Scientist: The target is an endonuclease from Caudoviricetes.

Target sequence: MLELIQDARNREPNCALYLYYIPRESLYYIADHHLKVKMPDGSWKEHLRYIDCFNPSNTYARSLDMFKVDRWQVLTASEAREFYETGNLPL

Starting nanobody, numbered sequentially like the target: QVQLQESGGGLVQPGGSLRLSCAASGSSVSSNIAGWYRQAPGKQREPVAISKKGGGASYAEPVKGRFTISRDNAQNKVYLQMNSLKPEDTAVYYCWLLLFETAEQSWGQGTQVTVSS

The predicted pose of the binder on its target:
């Protein structure tokens, strides 16, 4: 996940980043990617906080290691806008 | 600087119709996610309708089939057509824009919709 985030930042610096969940074709914006959450075992894990672009009342958080990279993509702002405008992704 | 100005709210009887309008400046509604939220007294603000380019939209379950969001890209406006209005639709309605470049949200000041017999 961190590699995908860094790769997207390199493609389009200084813009917002987005998550795309392939199975549902759902789009989220990344609100925070350096969020540390204390786990029940006492360890600290880095999480993404992300928000559904089409239902922003809901905020989600997931640890970076829980993202299955074959099901999730990280998009630049331009790529997310293209998906919104056309329904197409640059896959 | 993005500015959103709603109009078209008012008092209407149950079963009636209203059309809300939102004039945007400082950014394009055609290149960003546009929508309508509402807030009833004592409740949290909730999404009502969010438009997608290509004619798609997402609607809150209570308004499906009764409300229609649309855009006029040439005038940079967003509309909400509200039909078969019910007392539970009484709320302040807010125009909303999510900017893709920054993920920043922009809000109008709101327009009151009151549905009562």
């Amino acid at each position: 996940m961190l590699e995908l985030i860094q790769d997207a930042r390199n493609r389009e610096p200084n813009c917002a980043l987005y998550l795309y969940y392939i199975p549902r074709e759902s789009l989220y914006y990344i609100a925070d990617h350096h969020l540390k959450v204390k786990m029940p075992d006492g360890s600290w894990k880095e999480h993404l906080r992300y928000i559904d672009c089409f239902n922003p009342s809901n905020t989600y958080a997931r640890s970076l290691d829980m993202f299955k990279v074959d099901r999730w993509q990280v998009l630049t702002a331009s790529e997310a806008r293209e998906f919104y405008e056309t329904g197409n992704l640059p896959l | 600087q993005v500015q959103l100005q709603e109009s078209g709210g008012g008092l209407v009887q149950p079963g009636g119709s209203l059309r809300l309008s939102c004039a945007a400046s400082g950014s394009s509604v055609s290149s960003n996610i546009a929508g309508w939220y509402r807030q009833a007294p004592g409740k949290q603000r909730e999404p009502v309708a969010i438009s997608k380019k290509g004619g798609g939209a997402s609607y809150a379950e209570p308004v499906k089939g009764r409300f229609t969001i649309s855009r006029d890209n040439a005038q940079n406006k967003v509309y909400l057509q509200m039909n078969s209005l019910k007392p539970e639709d009484t709320a302040v309605y807010y125009c909303w824009l999510l900017l893709f470049e920054t993920a920043e949200q922009s809000w109008g000041q709101g327009t009151q919709v009151t549905v009562s017999s």

Colleague: The structures and binding effects here are all computational predictions, with no experimental measurements behind them.

Scientist: What does K52T/S58P/F100Y do to the starting design?

Colleague: It is expected to hurt. In CDR2, T52 trades the target's F54 for Y84, and P58 makes no stable contact. In CDR3, Y100 keeps its backbone hydrogen bond to the target's Y18 but stops packing against it. The pose shifts, costing two hydrogen bonds to the target's Y84 while forming others. No single substitution can be blamed.

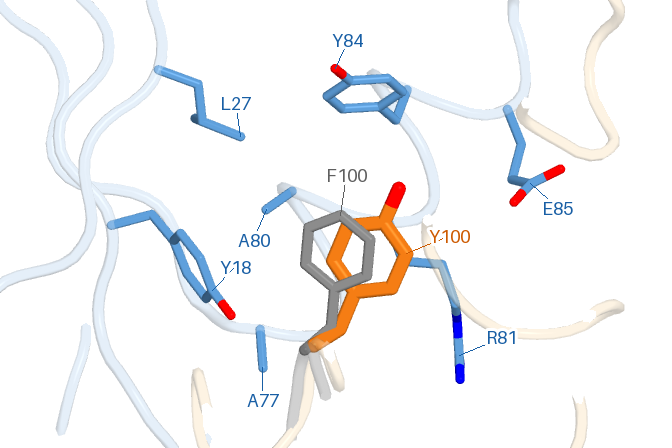
F100Y is shown near the target's Y18, R81 and Y84, with the old side chain gray, the new one orange and target residues blue. Here and below, any dashes link polar atoms that lie close in one sampled model; the text counts only contacts that most of the models share.

Scientist: And F100P/E101Y?

Colleague: That is predicted to impair binding severely, and no reliable pose emerges. The original pair makes backbone hydrogen bonds to the target's Y18 and A16. Proline lacks both an amide hydrogen and an aromatic ring, which may matter, though the tyrosine could also contribute.

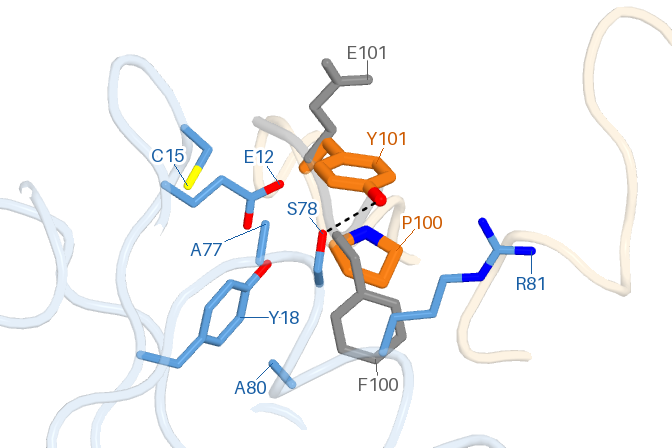
F100P/E101Y is shown with the target's C15, Y18, A80 and R81.

Scientist: What about S30R/I33W, in CDR1?

Colleague: This variant is far less likely to bind, by the model, and cannot be placed with confidence. S30 only grazes the target's E85, whereas I33 nestles against its C53, F54 and Y84. Tryptophan may be too bulky there, but the arginine's effect isn't separable.

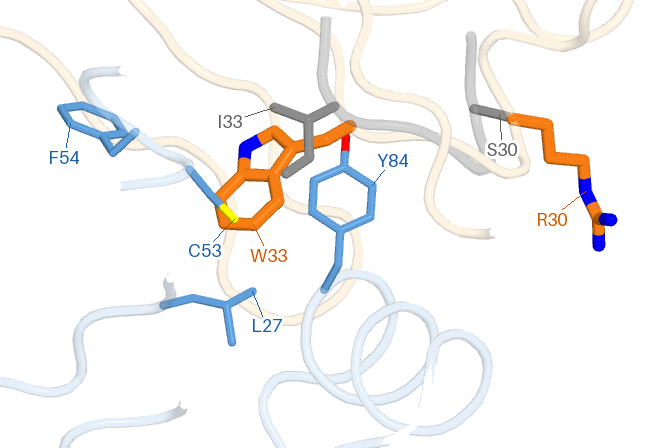
S30R/I33W is shown with the target's L27, C53, F54 and Y84.

Scientist: How does S51F/E101D/A103G fare?

Colleague: It is predicted to boost binding and becomes the current lead. In CDR2, F51 replaces a hydrogen bond to the target's Y84 with packing. The shorter D101 keeps the backbone bond to the target's A16 and adds a salt bridge to R81. G103 largely lets go of the target's Y29, while the binder's G54 gains a backbone bond to Y84.

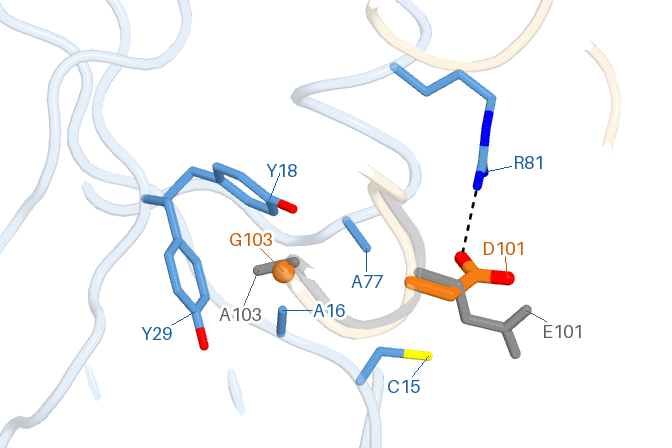
E101D/A103G is shown with the target's A16, Y18, Y29 and R81.

Scientist: What happens with F51S, restoring the serine?

Colleague: The reversal is predicted to be strongly deleterious. Serine hardly reaches the target's Y84, and its original hydrogen bond does not return. Phenylalanine therefore seems important alongside the other two substitutions.

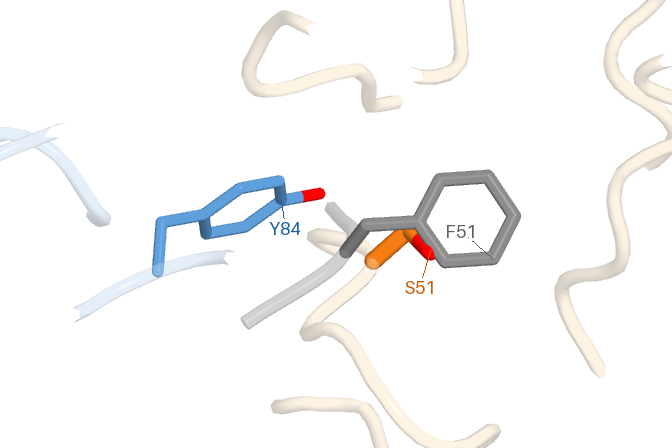
F51S is shown beside the target's Y84.

Scientist: And I33T/S58L?

Colleague: That pair is expected to hurt a great deal. T33 retains the target's F54 and Y84 but loses C53, and the binder's S31 loses its backbone bond to the target's R81. Position 58 stays peripheral, so I suspect the smaller, more polar threonine suits this hydrophobic patch poorly.

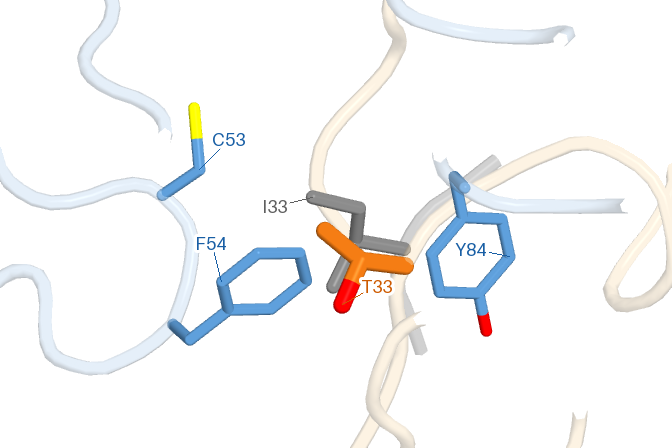
I33T is shown with the target's C53, F54 and Y84.

Scientist: What does T102W do in CDR3?

Colleague: It is predicted to be neutral. Threonine skims the target's A16 and Y29, and tryptophan merely skims N14 and A16. The binder's L98 and Q105 pick up contacts with the target's Y29, without evident benefit. We keep threonine.

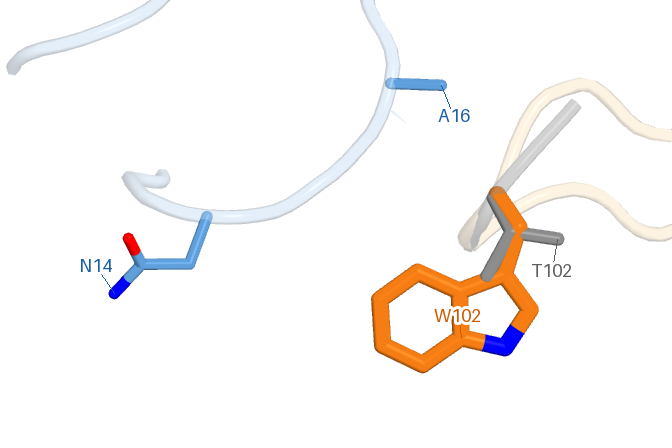
T102W is shown near the target's N14 and A16.

Scientist: And Q105D, further along that loop?

Colleague: It is predicted to diminish binding. Glutamine brushes the target's P56, while aspartate holds no lasting contact. The binder's Y37, I50 and F51 also lose packing, though I50 gains some on P56. A short, charged side chain may suit this largely nonpolar surface poorly.

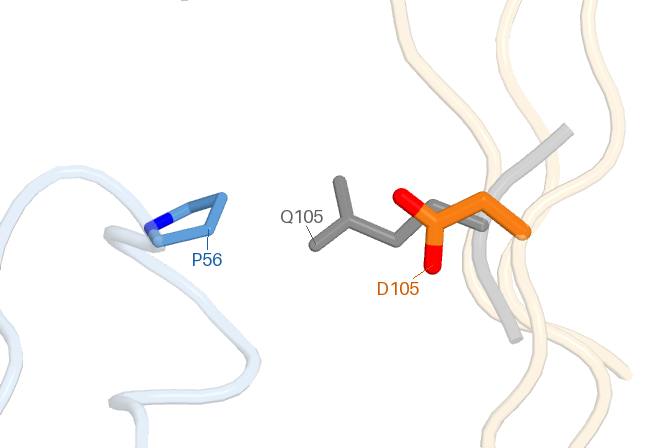
Q105D is shown near the target's P56.

Scientist: What about K53T, in CDR2?

Colleague: Predicted binding is essentially unchanged, so lysine stays. Threonine gives up a salt bridge to the target's E25 and contact with G87, but still rests against F83 and Y84. The salt bridge appears dispensable.

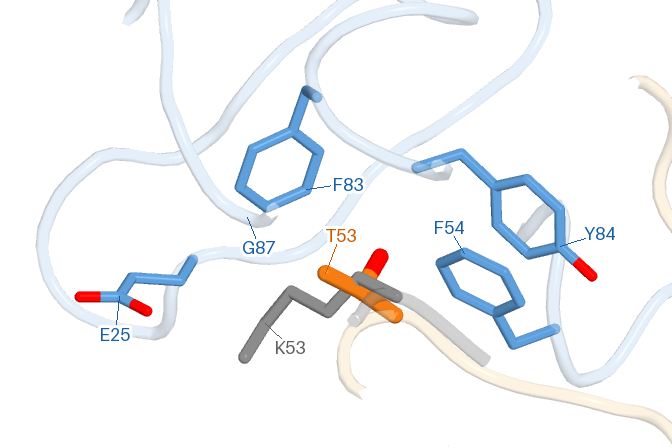
K53T is shown with the target's E25, F83, Y84 and G87.

Scientist: How does F51R compare with the current lead?

Colleague: It is less likely to bind, by the model. Arginine makes only glancing contact with the target's F54 and Y84, and the binder's S31 and N32 lose hydrogen bonds to the target's E85 and Y84. Like serine, it may lack the hydrophobic bulk to support this region.

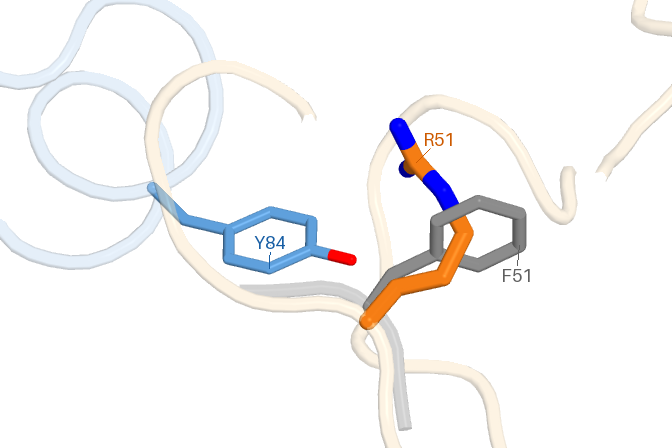
F51R is shown beside the target's Y84.

Scientist: And S31G/Q105F?

Colleague: This is predicted to improve binding, and becomes the current lead. In CDR1, G31 loses a hydrogen bond to the target's E85 but keeps the backbone bond to R81. F105 lies against the target's Y29, I51 and P56, a hydrophobic surface glutamine left mostly unused. The framework's Y37 gains hydrogen bonds to the target's N55 and S57. The new ring is a plausible cause, though not isolated. The binder's F51 stops packing against Y84, so that contact cannot fully explain its value.

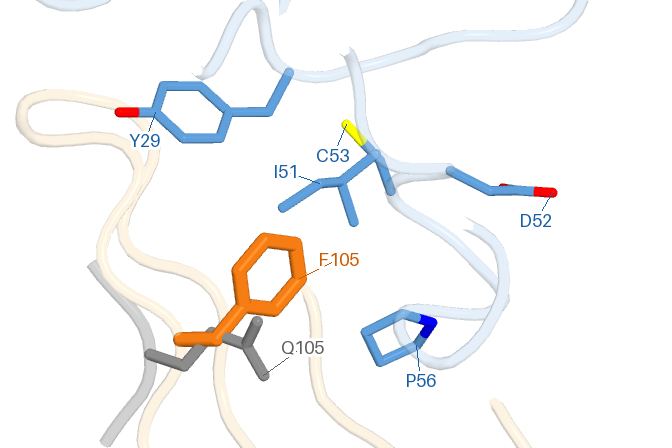
Q105F is shown with the target's Y29, I51, C53 and P56.

Scientist: What comes of L98N/F100Y/G103I, all in CDR3?

Colleague: It is predicted to diminish binding sharply, leaving no dependable pose. In the current lead, L98 contacts the target's C53, and F100 sits among its Y18, L27, A80, R81 and Y84. Adding polarity there, or bulk at 103, could each be responsible.

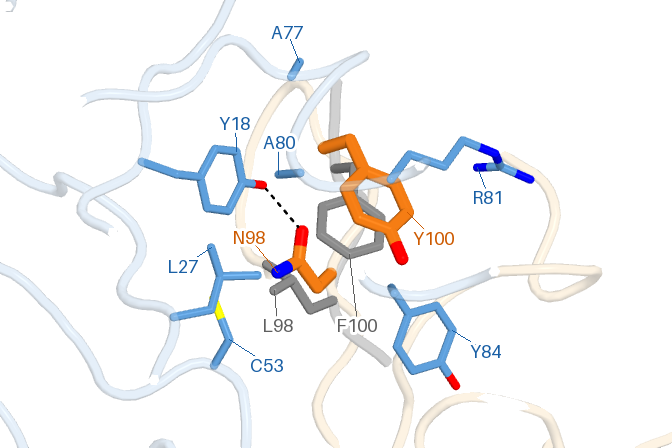
L98N/F100Y is shown with the target's Y18, L27, C53, R81 and Y84.

Scientist: And K52N/G54P/G103V?

Colleague: That is expected to hurt badly. N52 still contacts the target's F54, and V103 gains packing on its A16 and Y29. The binder's P54 touches the target's Y84 and E85 but loses glycine's backbone bond to Y84, and the framework's Y37 lets go of the target's S57. Those losses may outweigh the added packing.

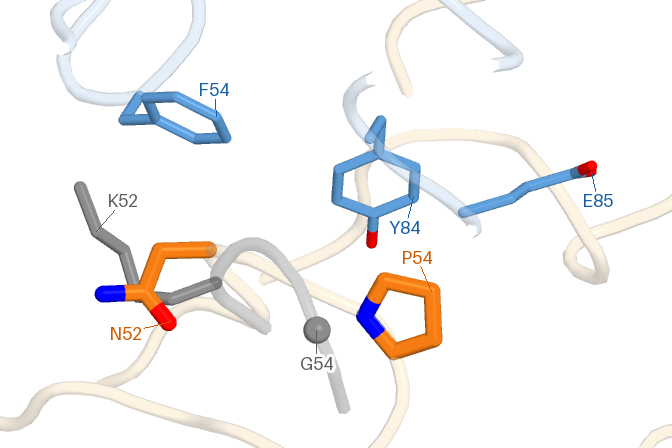
K52N/G54P is shown with the target's F54, Y84 and E85, the old binder overlaid on the new pose.

Scientist: What about N32M/F100L/D101N?

Colleague: It is predicted to be deleterious. In CDR1, M32 preserves the backbone bond to the target's Y84, but L100 no longer reaches its L27 or A80. The target's R81 loses both the salt bridge from position 101 and the bond from G31. Leucine may underfill the site, but the effects are entangled.

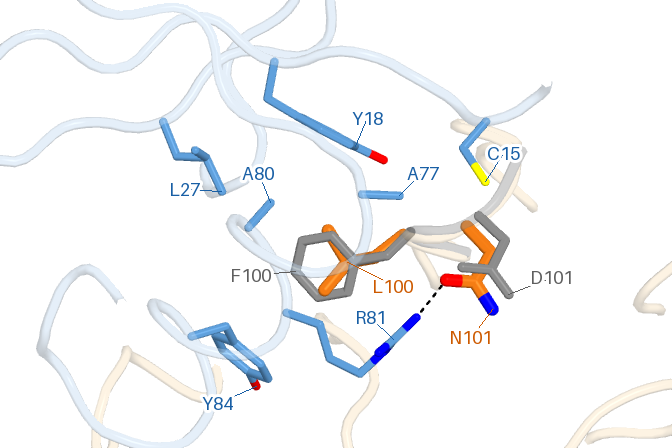
F100L/D101N is shown with the target's Y18, L27, A80, R81 and Y84.

Scientist: And D101L alone?

Colleague: It is predicted to be neutral, and aspartate stays. Leucine drops the salt bridge to the target's R81, leans on C15 and keeps the backbone bond to A16. The charge seems optional, at least when packing replaces it.

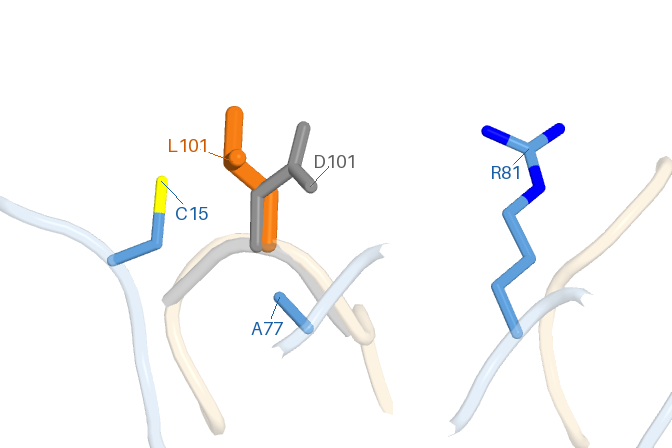
D101L is shown with the target's C15, A77 and R81.

Scientist: How does I33F/F100W do?

Colleague: The pair is predicted to impair binding greatly. F33 extends to the target's Y18 and L27, which F100 used to cover. W100 now packs only against the target's A77 and R81, and the binder's D101 loses its backbone bond to the target's A16. The two enlarged side chains may be competing for space.

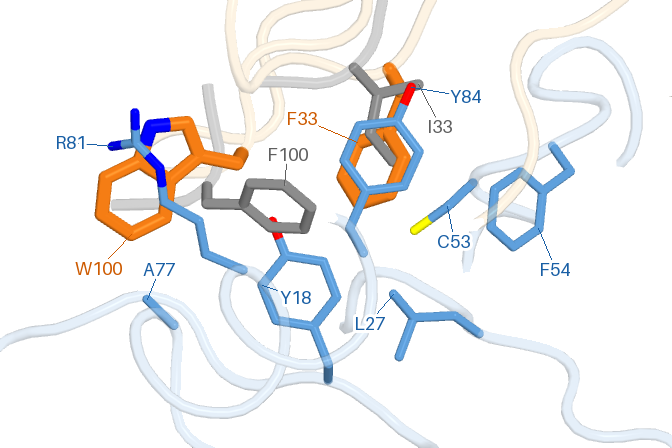
I33F/F100W is shown with the target's Y18, L27, F54, A77, R81 and Y84.

Scientist: And L99D, in CDR3?

Colleague: It is expected to help, and becomes the current lead. Both leucine and aspartate have only marginal contact with the target's Y18, so direct contacts don't explain the gain. The binder's N32 acquires a hydrogen bond to the target's R81, hinting at an indirect effect.

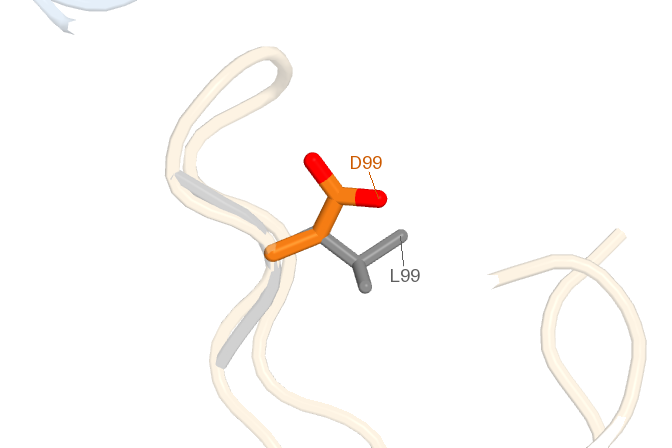
L99D is shown, with no target residue close enough to be drawn.

Scientist: Which design comes out best overall?

Colleague: That one, carrying S31G/S51F/L99D/E101D/A103G/Q105F. It is far more likely to bind than the starting design, by the model, and its predicted interface is confident.

Final sequence: QVQLQESGGGLVQPGGSLRLSCAASGSSVSGNIAGWYRQAPGKQREPVAIFKKGGGASYAEPVKGRFTISRDNAQNKVYLQMNSLKPEDTAVYYCWLLDFDTGEFSWGQGTQVTVSS

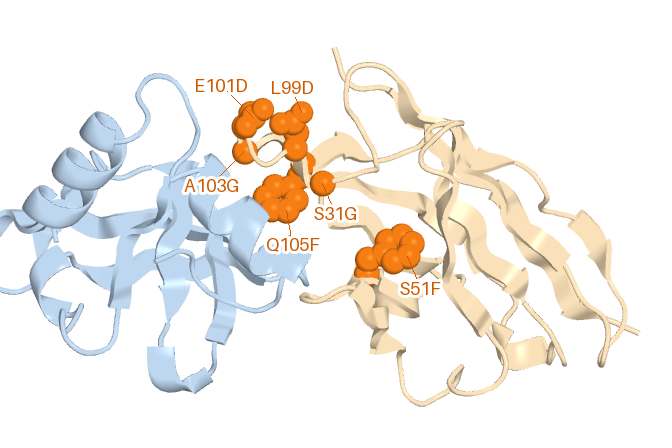
The whole final complex is shown with the target pale blue, the binder pale orange and side chains that differ from the start as orange spheres.

Scientist: So what does this target want from a binder?

Colleague: The predictions favor well-fitted hydrophobic side chains supported by backbone hydrogen bonds. Isoleucine at binder position 33 covers the target's C53, F54 and Y84, and phenylalanine at 100 fits between its Y18 strand and the helix carrying R81 and Y84. Every variant altering either fares worse, though always with other substitutions present. Phenylalanine at 105 covers the target's Y29, I51 and P56, with framework Y37 hydrogen bonding to the neighboring loop. Phenylalanine is also preferred at 51, and aspartate at 99, for reasons the contacts don't settle.

The favored designs keep backbone bonds from binder positions 31, 32, 54, 100 and 101 to the target's R81, Y84, Y18 and A16. The salt bridges from 53 and 101 appear replaceable, and 102 tolerates bulk. The predictions argue against serine or arginine at 51 and aspartate at 105 and, less directly, against proline at 54 or 100, larger residues at 103, and resizing or adding polarity at 33 and 100.